Editing an antibody Fv against a PilZ domain-containing protein

The site on this PilZ domain-containing protein from Bacillales posed a problem of mixed chemistry. Its strands and loops carried many arginines, interspersed with acidic side chains and nonpolar patches. A binder had to cover the nonpolar surface while accommodating charges of both signs. All structures and outcomes described here were computed predictions, and none came from an experiment.

Target sequence: MPGRSEGHQREFFRLRLEYALCADMTIVLVKGKTMEIGSTQVLIEDIGAGGLRFLSHLKMPANDQLVLQFATELCGQALKMYGHVVRTIPWETDYYEYAVRFTMEEEQHLEINRLVNRLAIRYRQKRTATEGRFYKGDRLTFLKELAQASLSMRASEA

Starting Fv: VH: EVQLQQSGPELVKPGASVKMSCKASGYDFTDSYMHWVKQKPGQGLEWIGFIDAFRGSPKYNEKFKGKATLTSDKSSSTAYMELSSLTSKDSAVYYCARGGSFDPGLDYWGQGTTLTVSS VL: DVLMTQTPLSLPVSLGDQASISCRSSQSLLFSESYTYLEWYLQKPGQSPKLLIYKVSNRFSGVPDRFSGSGSGTDFTLKISRVEAEDLGVYYCFQQTHLPFTFGGGTKLEIK

Folding the sequences together gives this model.
Amino acid sequence: MPGRSEGHQREFFRLRLEYALCADMTIVLVKGKTMEIGSTQVLIEDIGAGGLRFLSHLKMPANDQLVLQFATELCGQALKMYGHVVRTIPWETDYYEYAVRFTMEEEQHLEINRLVNRLAIRYRQKRTATEGRFYKGDRLTFLKELAQASLSMRASEA
Amino acid sequence: EVQLQQSGPELVKPGASVKMSCKASGYDFTDSYMHWVKQKPGQGLEWIGFIDAFRGSPKYNEKFKGKATLTSDKSSSTAYMELSSLTSKDSAVYYCARGGSFDPGLDYWGQGTTLTVSS
Amino acid sequence: DVLMTQTPLSLPVSLGDQASISCRSSQSLLFSESYTYLEWYLQKPGQSPKLLIYKVSNRFSGVPDRFSGSGSGTDFTLKISRVEAEDLGVYYCFQQTHLPFTFGGGTKLEIK
């Protein structure tokens, strides 16, 4: 069953989204440590069967010991995806772009691939996807507003 | 097979500008970052910056801001670097190199473009 | 900027020798609990650099197992267990953890 290297190889088509896709991100597993349960919103920039890239205001490590859950909607279907950050990509000061490799069952990979291919067909037909959780505004403005809300929450808790 | 073909050598006068190209083939150009690296004769390597091939958004080593301008053309799978206000200090070989979205190592390099700035 | 200091600058060897090249960074390449983006490249005379090692210790596809990388934080090492003629050239370390990304000054592996 597992014949794939998780390391260096590129195995999956990924679709670059015309509008970013908003998702709820939750840390669900940290090996050897008690989890703090909570979620924040992130903006997905591309997605495929094997992984995604997303933008966030949160500084996070790129390692395989921190499992992230992403919950969103694509083509009218709810999606829940799991993986870990494999790379941090420079983007803006204090705002981050991350690449995630999925760690999921084969059936889940196939379902994501089917939905991504359906969206890709829409793009080839020049039918921009703006419904559901697609975010049509300025990405950095979105993340700045999330960061401000987080600072306000921390100040009220102190 | 991944290939990066760079434009040919350039001989230019001080004060001029030059635009060199790096044409990619054998992979999805938009699923990568194109890096540019400078090497003066007999010397080491210096990172100039990269460009996100999908969004066309560059990041620069601050040392090269104002000197280098990075662009890309998705339709021709080509990255470009323009160097302005040339001086003899800009004489070097310039490489393009592919960095993956998920695997950051610079795994394929162009053959280099030699720039000579001479009166 | 993160300064990457390589030693030695020149490493004369006989074929079949073990070689060891050091790369030291002026700042820790530990970034939270993230992978360390420390890479090694070989540039043979008249050629473009080629990737050997990424993320400290992972060999790139097609790289012989006589090459190994190790290290953490600020101290990194590339070892060649048995030098062959095709291994001669200039070795560079490179970090992609802190902007701007920076190369080491190079280590020339040459015949004694």

Numbering ran sequentially along each chain, without an antibody scheme. Binder residues are always marked heavy or light, and all other residues belong to the target. Each mutant was made from, and compared with, the best design so far, called the template.

In the starting model, heavy F102 in CDR-H3 lay against target R14, R53, V86 and A99, and heavy P104 rested on R87. Heavy D31 paired with R14, and heavy R55 with E45 and E97. CDR-L1 ran along the target loop from K59 to N63, while light L99 and light F101 covered P90.

The first mutant combined heavy S101->G with light Y35->F and ranked far lower than the starting design. Heavy S101 had only grazed the target, whereas light Y35 had lain against A62, N63 and V86, with a main-chain hydrogen bond to A62. The mutant could not be placed reliably on the target. Glycine may have loosened CDR-H3, or the tyrosine hydroxyl may have mattered, but the two effects could not be separated.

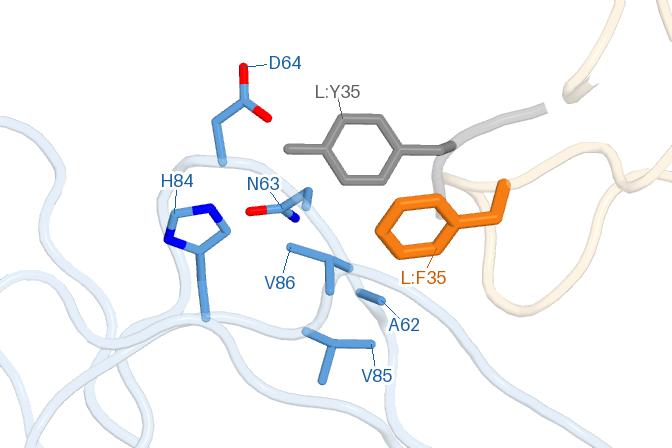
Light Y35->F is shown with the old side chain in gray, the new one in orange, and target residues including A62, N63 and V86 in blue. In every panel, a dashed line is a polar contact in that particular model; the text follows the consensus of the predictions, so the two can differ.

The edit light F60->D ranked higher and was carried into the template. This CDR-L2 phenylalanine had made no lasting contact, while the aspartate formed a salt bridge with target R10. The pose shifted as well: heavy S101 and heavy F102 gained backbone hydrogen bonds to E11, and heavy S101 also bonded to R53. An acid near the target's N-terminal loop plausibly helped that loop settle against CDR-H3.

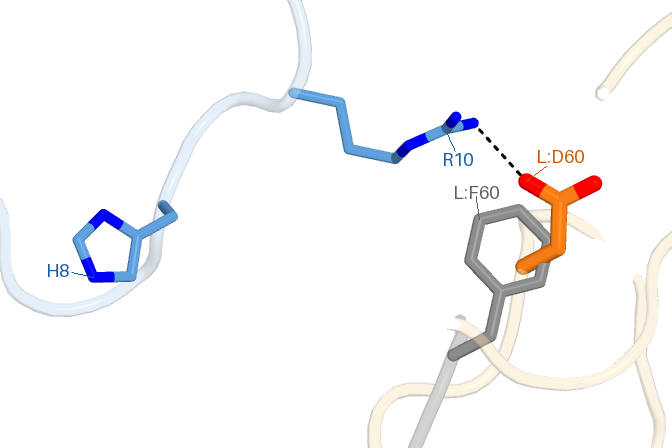
Light F60->D is shown with target H8 and R10.

With heavy P104->L, the design ranked far lower. The proline had rested against target R87, and the leucine mutant had no dependable pose. Leucine is also nonpolar but lacks the ring that restrains the backbone, so the shape of CDR-H3 may have depended on proline.

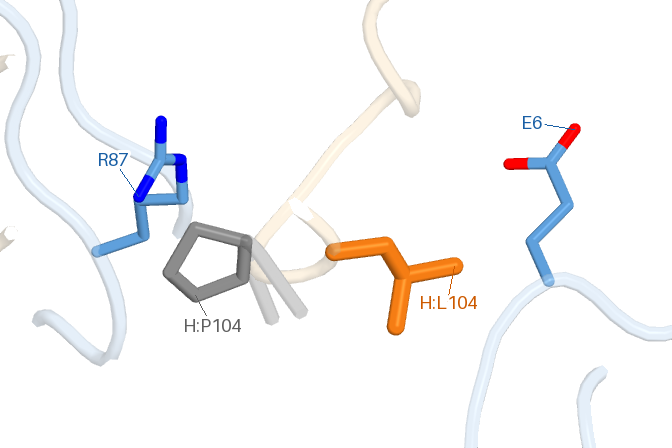
Heavy P104->L appears with target E6 and R87.

Heavy P104->D also ranked far below the template. An aspartate could in principle have paired with target R87, but no credible complex emerged. That both a nonpolar and an acidic replacement fared badly suggested a need for proline's geometry.

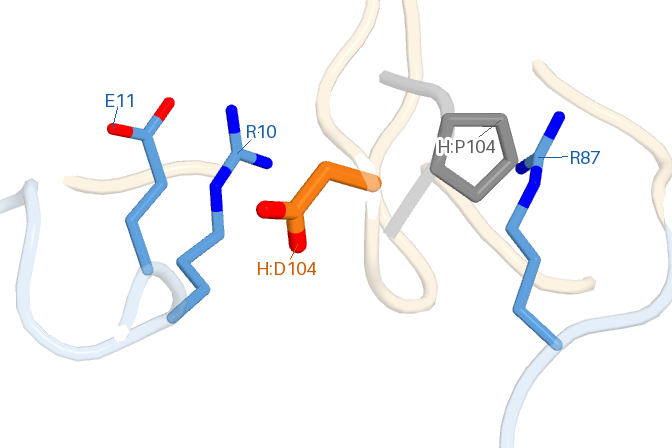
Heavy P104->D is drawn with target R10, E11 and R87.

The next mutant, heavy D103->Y with light Q96->E, ranked higher and became the template. Heavy D103 had formed a salt bridge with target R10 and a backbone hydrogen bond to E11. The tyrosine instead lay along G7, H8 and Q9 and hydrogen-bonded to target R101. In CDR-L3, light E96 turned a glancing contact with R87 into a salt bridge. The pose moved again, taking heavy F50 from P90 to I89, and E97 lost both its like-charged neighbour heavy D52 and its partner heavy R55. The broader aromatic contact and the new charge pair were both plausible contributors, and neither was tested alone.

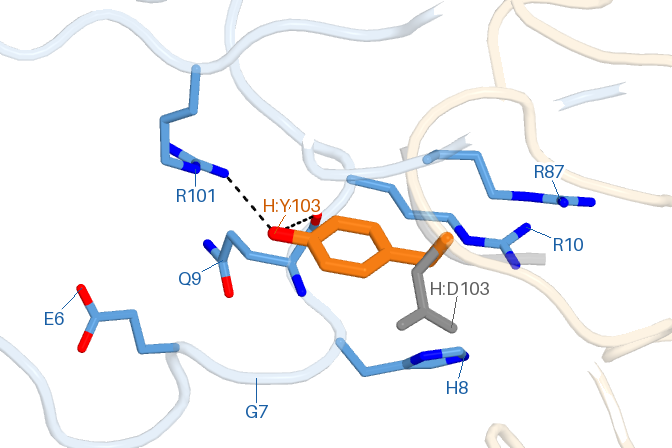
Heavy D103->Y is shown with target residues E6 through R10, R87 and R101.

Pairing heavy Y33->L with heavy G99->F gave a far lower rank. Heavy Y33 in CDR-H1 had hydrogen-bonded to target R53 and E97 and leaned on I89, while heavy G99 in CDR-H3 had scarcely reached R10. No trustworthy pose remained. Leucine could not supply those hydrogen bonds, and phenylalanine may have crowded the base of the loop, so either edit could have been responsible.

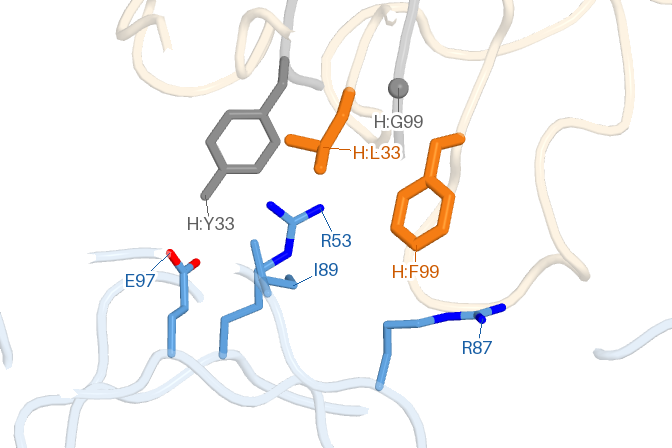
Heavy Y33->L and heavy G99->F appear with target R53, R87, I89 and E97.

Heavy G105->W together with heavy D107->Y ranked far lower. Neither CDR-H3 residue had done much at the interface, with only the aspartate brushing target R10, so the old contacts did not explain the drop. The mutant's placement was uncertain, perhaps because the large rings disturbed the loop itself.

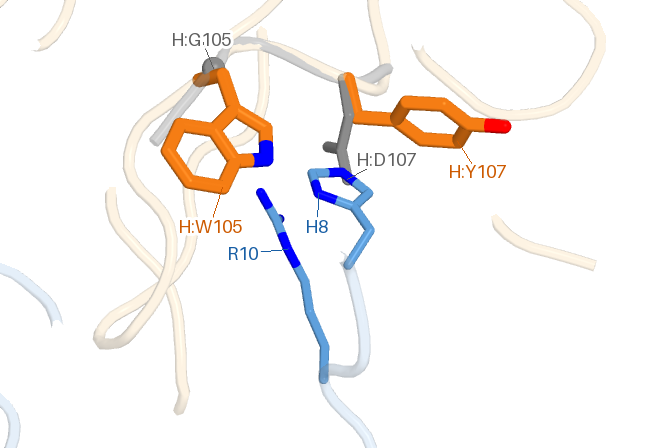
Heavy G105->W and heavy D107->Y are laid onto the template's pose, with target H8 and R10.

On its own, heavy G99->L ranked far lower too. The glycine had made only a marginal contact with target R10, yet its replacement left no reliable pose. The position probably needed glycine's small size or backbone freedom, which would also fit the earlier mutant with phenylalanine there.

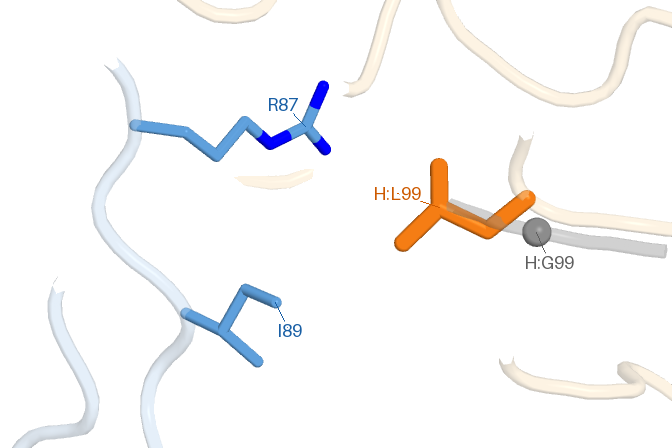
Heavy G99->L is drawn with target R87 and I89.

Heavy K59->F left the rank about unchanged and was not kept. The CDR-H2 lysine had lain against target W91, bonded to its backbone and formed a salt bridge with E92. Phenylalanine simply rested on E92. Elsewhere, heavy D31 gained a salt bridge with R14 and heavy Y33 lost its hydrogen bond to R53. The lysine's contacts were apparently dispensable, or offset by the rearrangement.

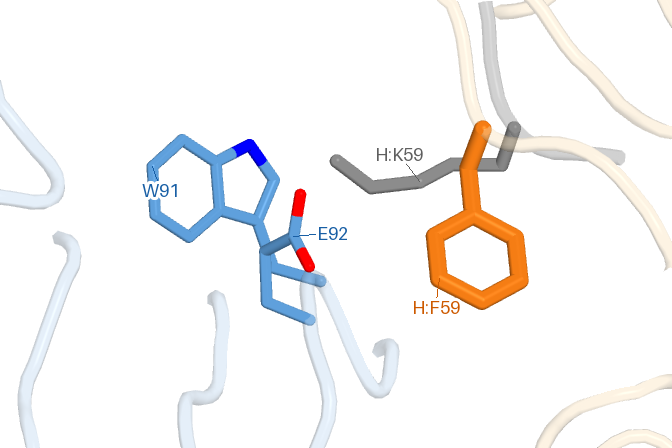
Heavy K59->F is shown with target W91 and E92.

A mutant carrying heavy T30->L and heavy P104->D ranked far lower. In CDR-H1, leucine preserved the threonine's backbone hydrogen bond to target R16. The aspartate gave up proline's contact with R87 and formed a salt bridge with R4, while heavy F102 lost its packing against F12 and R53. Since heavy P104->D had already done as badly alone, it was the likelier cause, despite its new salt bridge.

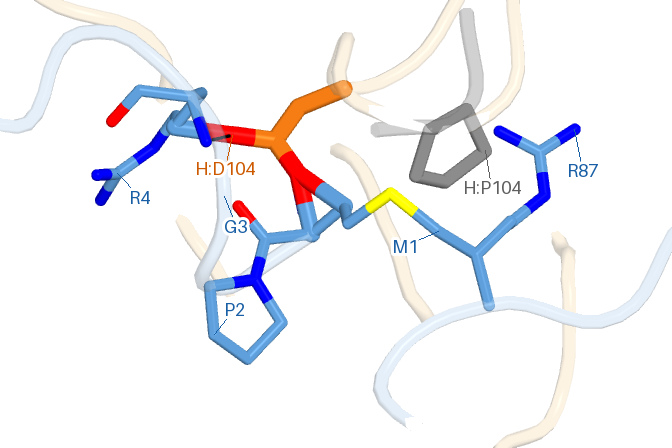
Heavy P104->D appears with target residues M1 through R4 and R87.

Heavy T30->V ranked about level with the template, which stayed as it was. The hydrogen bond to target R16 came from the backbone and survived, so the threonine hydroxyl seemed to add little.

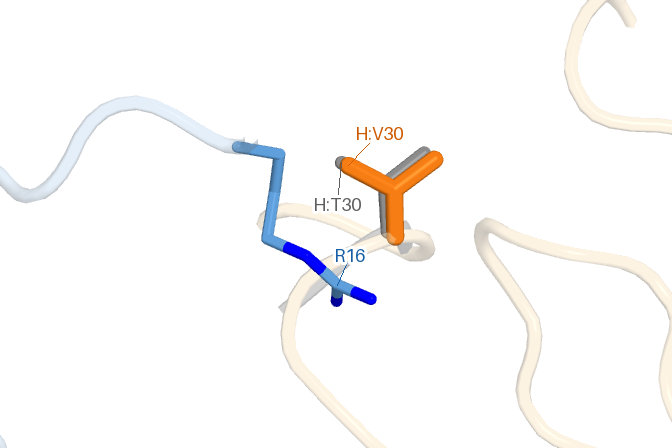
Heavy T30->V is shown beside target R16.

The neighbouring edit heavy D31->W ranked lower. In this template the aspartate had only skimmed target R14 and R16. Tryptophan pressed against R14 and D46, but heavy F102 lost contact with F12. An acid near these arginines may have helped even without a steady salt bridge, or the bulky ring may have unsettled the packing nearby.

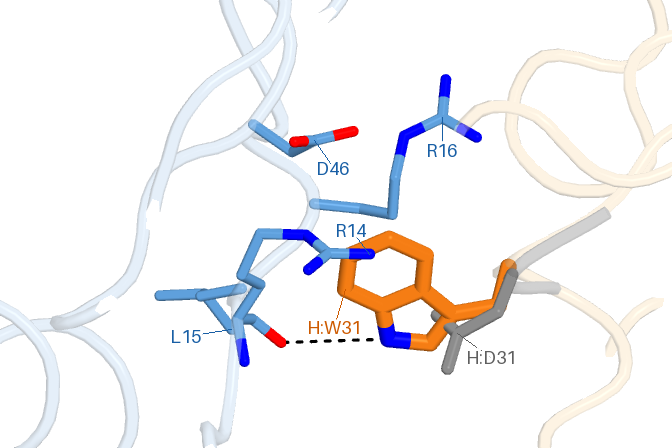
Heavy D31->W is drawn with target R14, L15, R16 and D46.

Combining light D60->L with light L99->F lowered the rank. Light D60 had by then been hydrogen-bonding to target H8, and leucine there found no steady partner. Light F99 kept the contact with P90 and added W91. Meanwhile heavy F102 came away from F12 and V86, and heavy P104 from R87. A cost for removing the aspartate would agree with its earlier benefit, although the larger CDR-L3 residue could also have contributed.

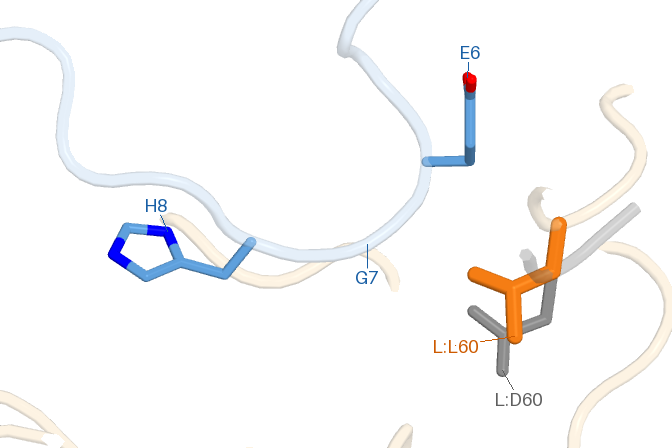
Light D60->L appears with target E6, G7 and H8.

With heavy T30->W, the rank stayed about the same, and the edit was not carried forward. Tryptophan retained the backbone hydrogen bond to target R16 and also lay against that residue, while heavy D31 paired with R14. The extra contact brought no evident gain, again suggesting that this position worked through its backbone.

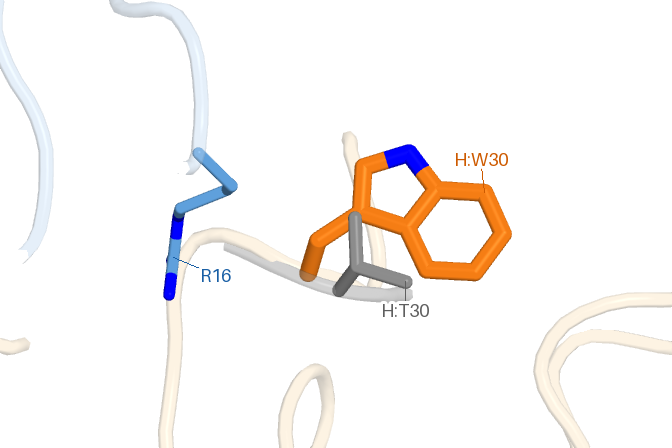
Heavy T30->W is shown beside target R16.

Heavy D52->E with light S34->W ranked roughly even with the template and did not replace it. The longer CDR-H2 acid switched its salt bridge from target R16 to R53, while heavy D28 picked up R16 and heavy D31 picked up R14. Light S34 had touched P61 and A62 and hydrogen-bonded to the A62 backbone. Tryptophan lay against A62 and N63 without that bond. The edits may each have been neutral, or may have cancelled.

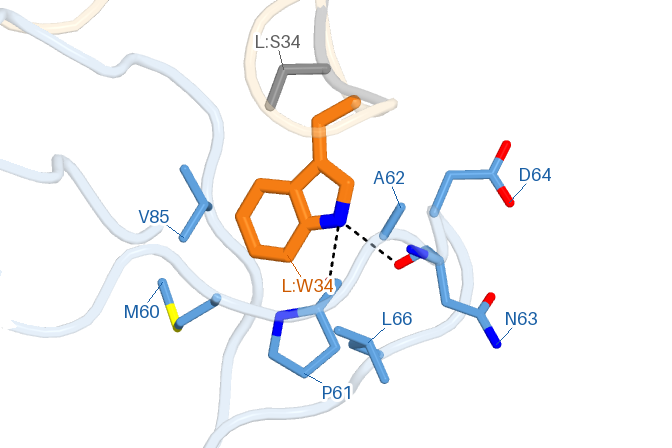
Light S34->W is drawn with target residues M60 through D64, L66 and V85.

Heavy D52->E with light S32->A ranked higher, and both edits entered the template. The glutamate again paired with target R53 in place of R16, despite lying near E45. Light A32 touched K59, as the serine had. Heavy D31 gained a salt bridge with R14 while approaching the acids E11 and D46, and light Y35 lost its packing on A62. One reading was that the glutamate helped and light W34 had masked the benefit. The alanine could also have helped, since neither edit was tried alone.

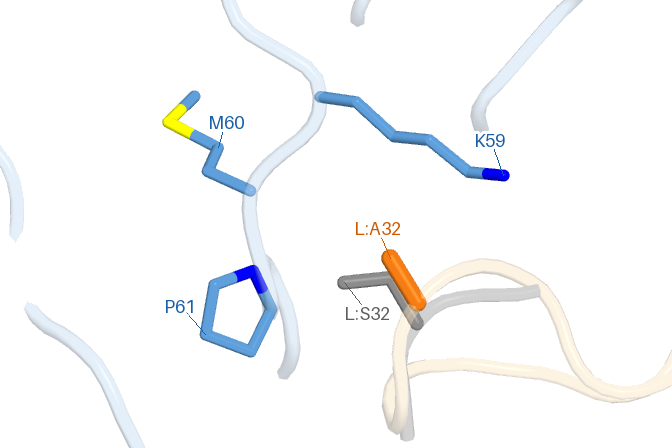
Light S32->A is shown with target K59, M60 and P61.

The mutant with light F31->Y and light Y54->L ranked lower. Light Y31 kept the phenylalanine's contacts with target K59, T88, Y96 and Y98 and added a hydrogen bond to Y98. Light Y54, in the framework, had lightly brushed R10, and leucine made no lasting contact. CDR-L1 gained some packing on P61 and A62, but light E33 lost its backbone hydrogen bond to N63, and light Y35 lost its bonds to the backbones of D64 and V85. The new hydroxyl may have displaced the loop, though the framework edit could not be excluded.

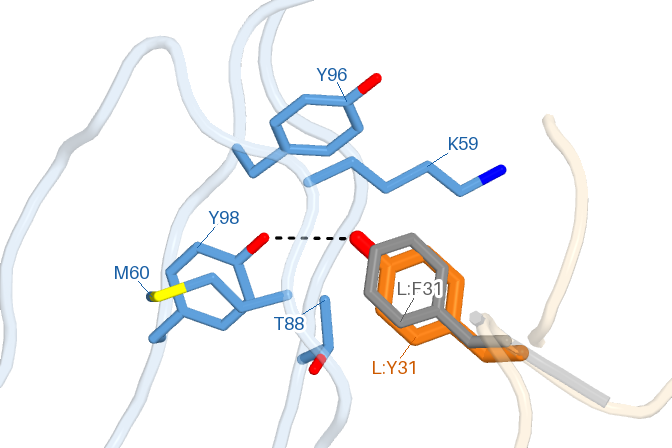
Light F31->Y appears with target K59, M60, T88, Y96 and Y98.

The best design overall carried heavy D52->E, heavy D103->Y, light S32->A, light F60->D and light Q96->E. It ranked far higher than the start, and its interface was predicted with confidence.

Final Fv: VH: EVQLQQSGPELVKPGASVKMSCKASGYDFTDSYMHWVKQKPGQGLEWIGFIEAFRGSPKYNEKFKGKATLTSDKSSSTAYMELSSLTSKDSAVYYCARGGSFYPGLDYWGQGTTLTVSS VL: DVLMTQTPLSLPVSLGDQASISCRSSQSLLFAESYTYLEWYLQKPGQSPKLLIYKVSNRDSGVPDRFSGSGSGTDFTLKISRVEAEDLGVYYCFQETHLPFTFGGGTKLEIK

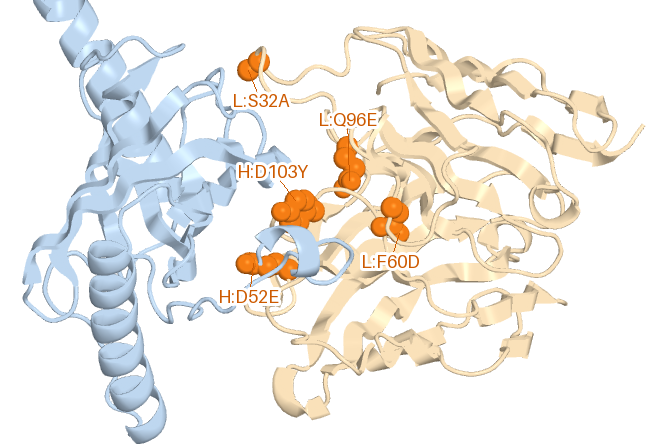
The whole final complex is shown with the target in pale blue, the binder in pale orange and the side chains that differ from the start as orange spheres.

Taken together, the predictions favored an aromatic core with acids placed toward the target's arginines. Heavy F102, never itself edited, sat among target F12, R14, L52, R53, V86, A99 and V100, and heavy Y33 bonded to R53 and E97. Light F31, light Y35 and light Y37 extended the aromatic surface, with the tyrosines bonding to target backbone. Heavy D28 and heavy D31 met R16, heavy D31 also met R14, heavy E52 met R53, and light E96 met R87. At the target's N-terminal loop, heavy Y103 ended up against R10 and light D60 bonded to H8. Of the retained edits, only light F60->D showed its benefit in isolation.

The predictions also favored keeping proline at heavy 104, glycine at heavy 99 and the hydrogen bonds of CDR-L1. They disfavored tryptophan at heavy 31 and the paired large aromatics at heavy 105 and heavy 107. Heavy 30 and heavy 59 tolerated change without gain. Added bulk or a new salt bridge did not raise predicted binding when it came at the expense of CDR-H3's packing on the target.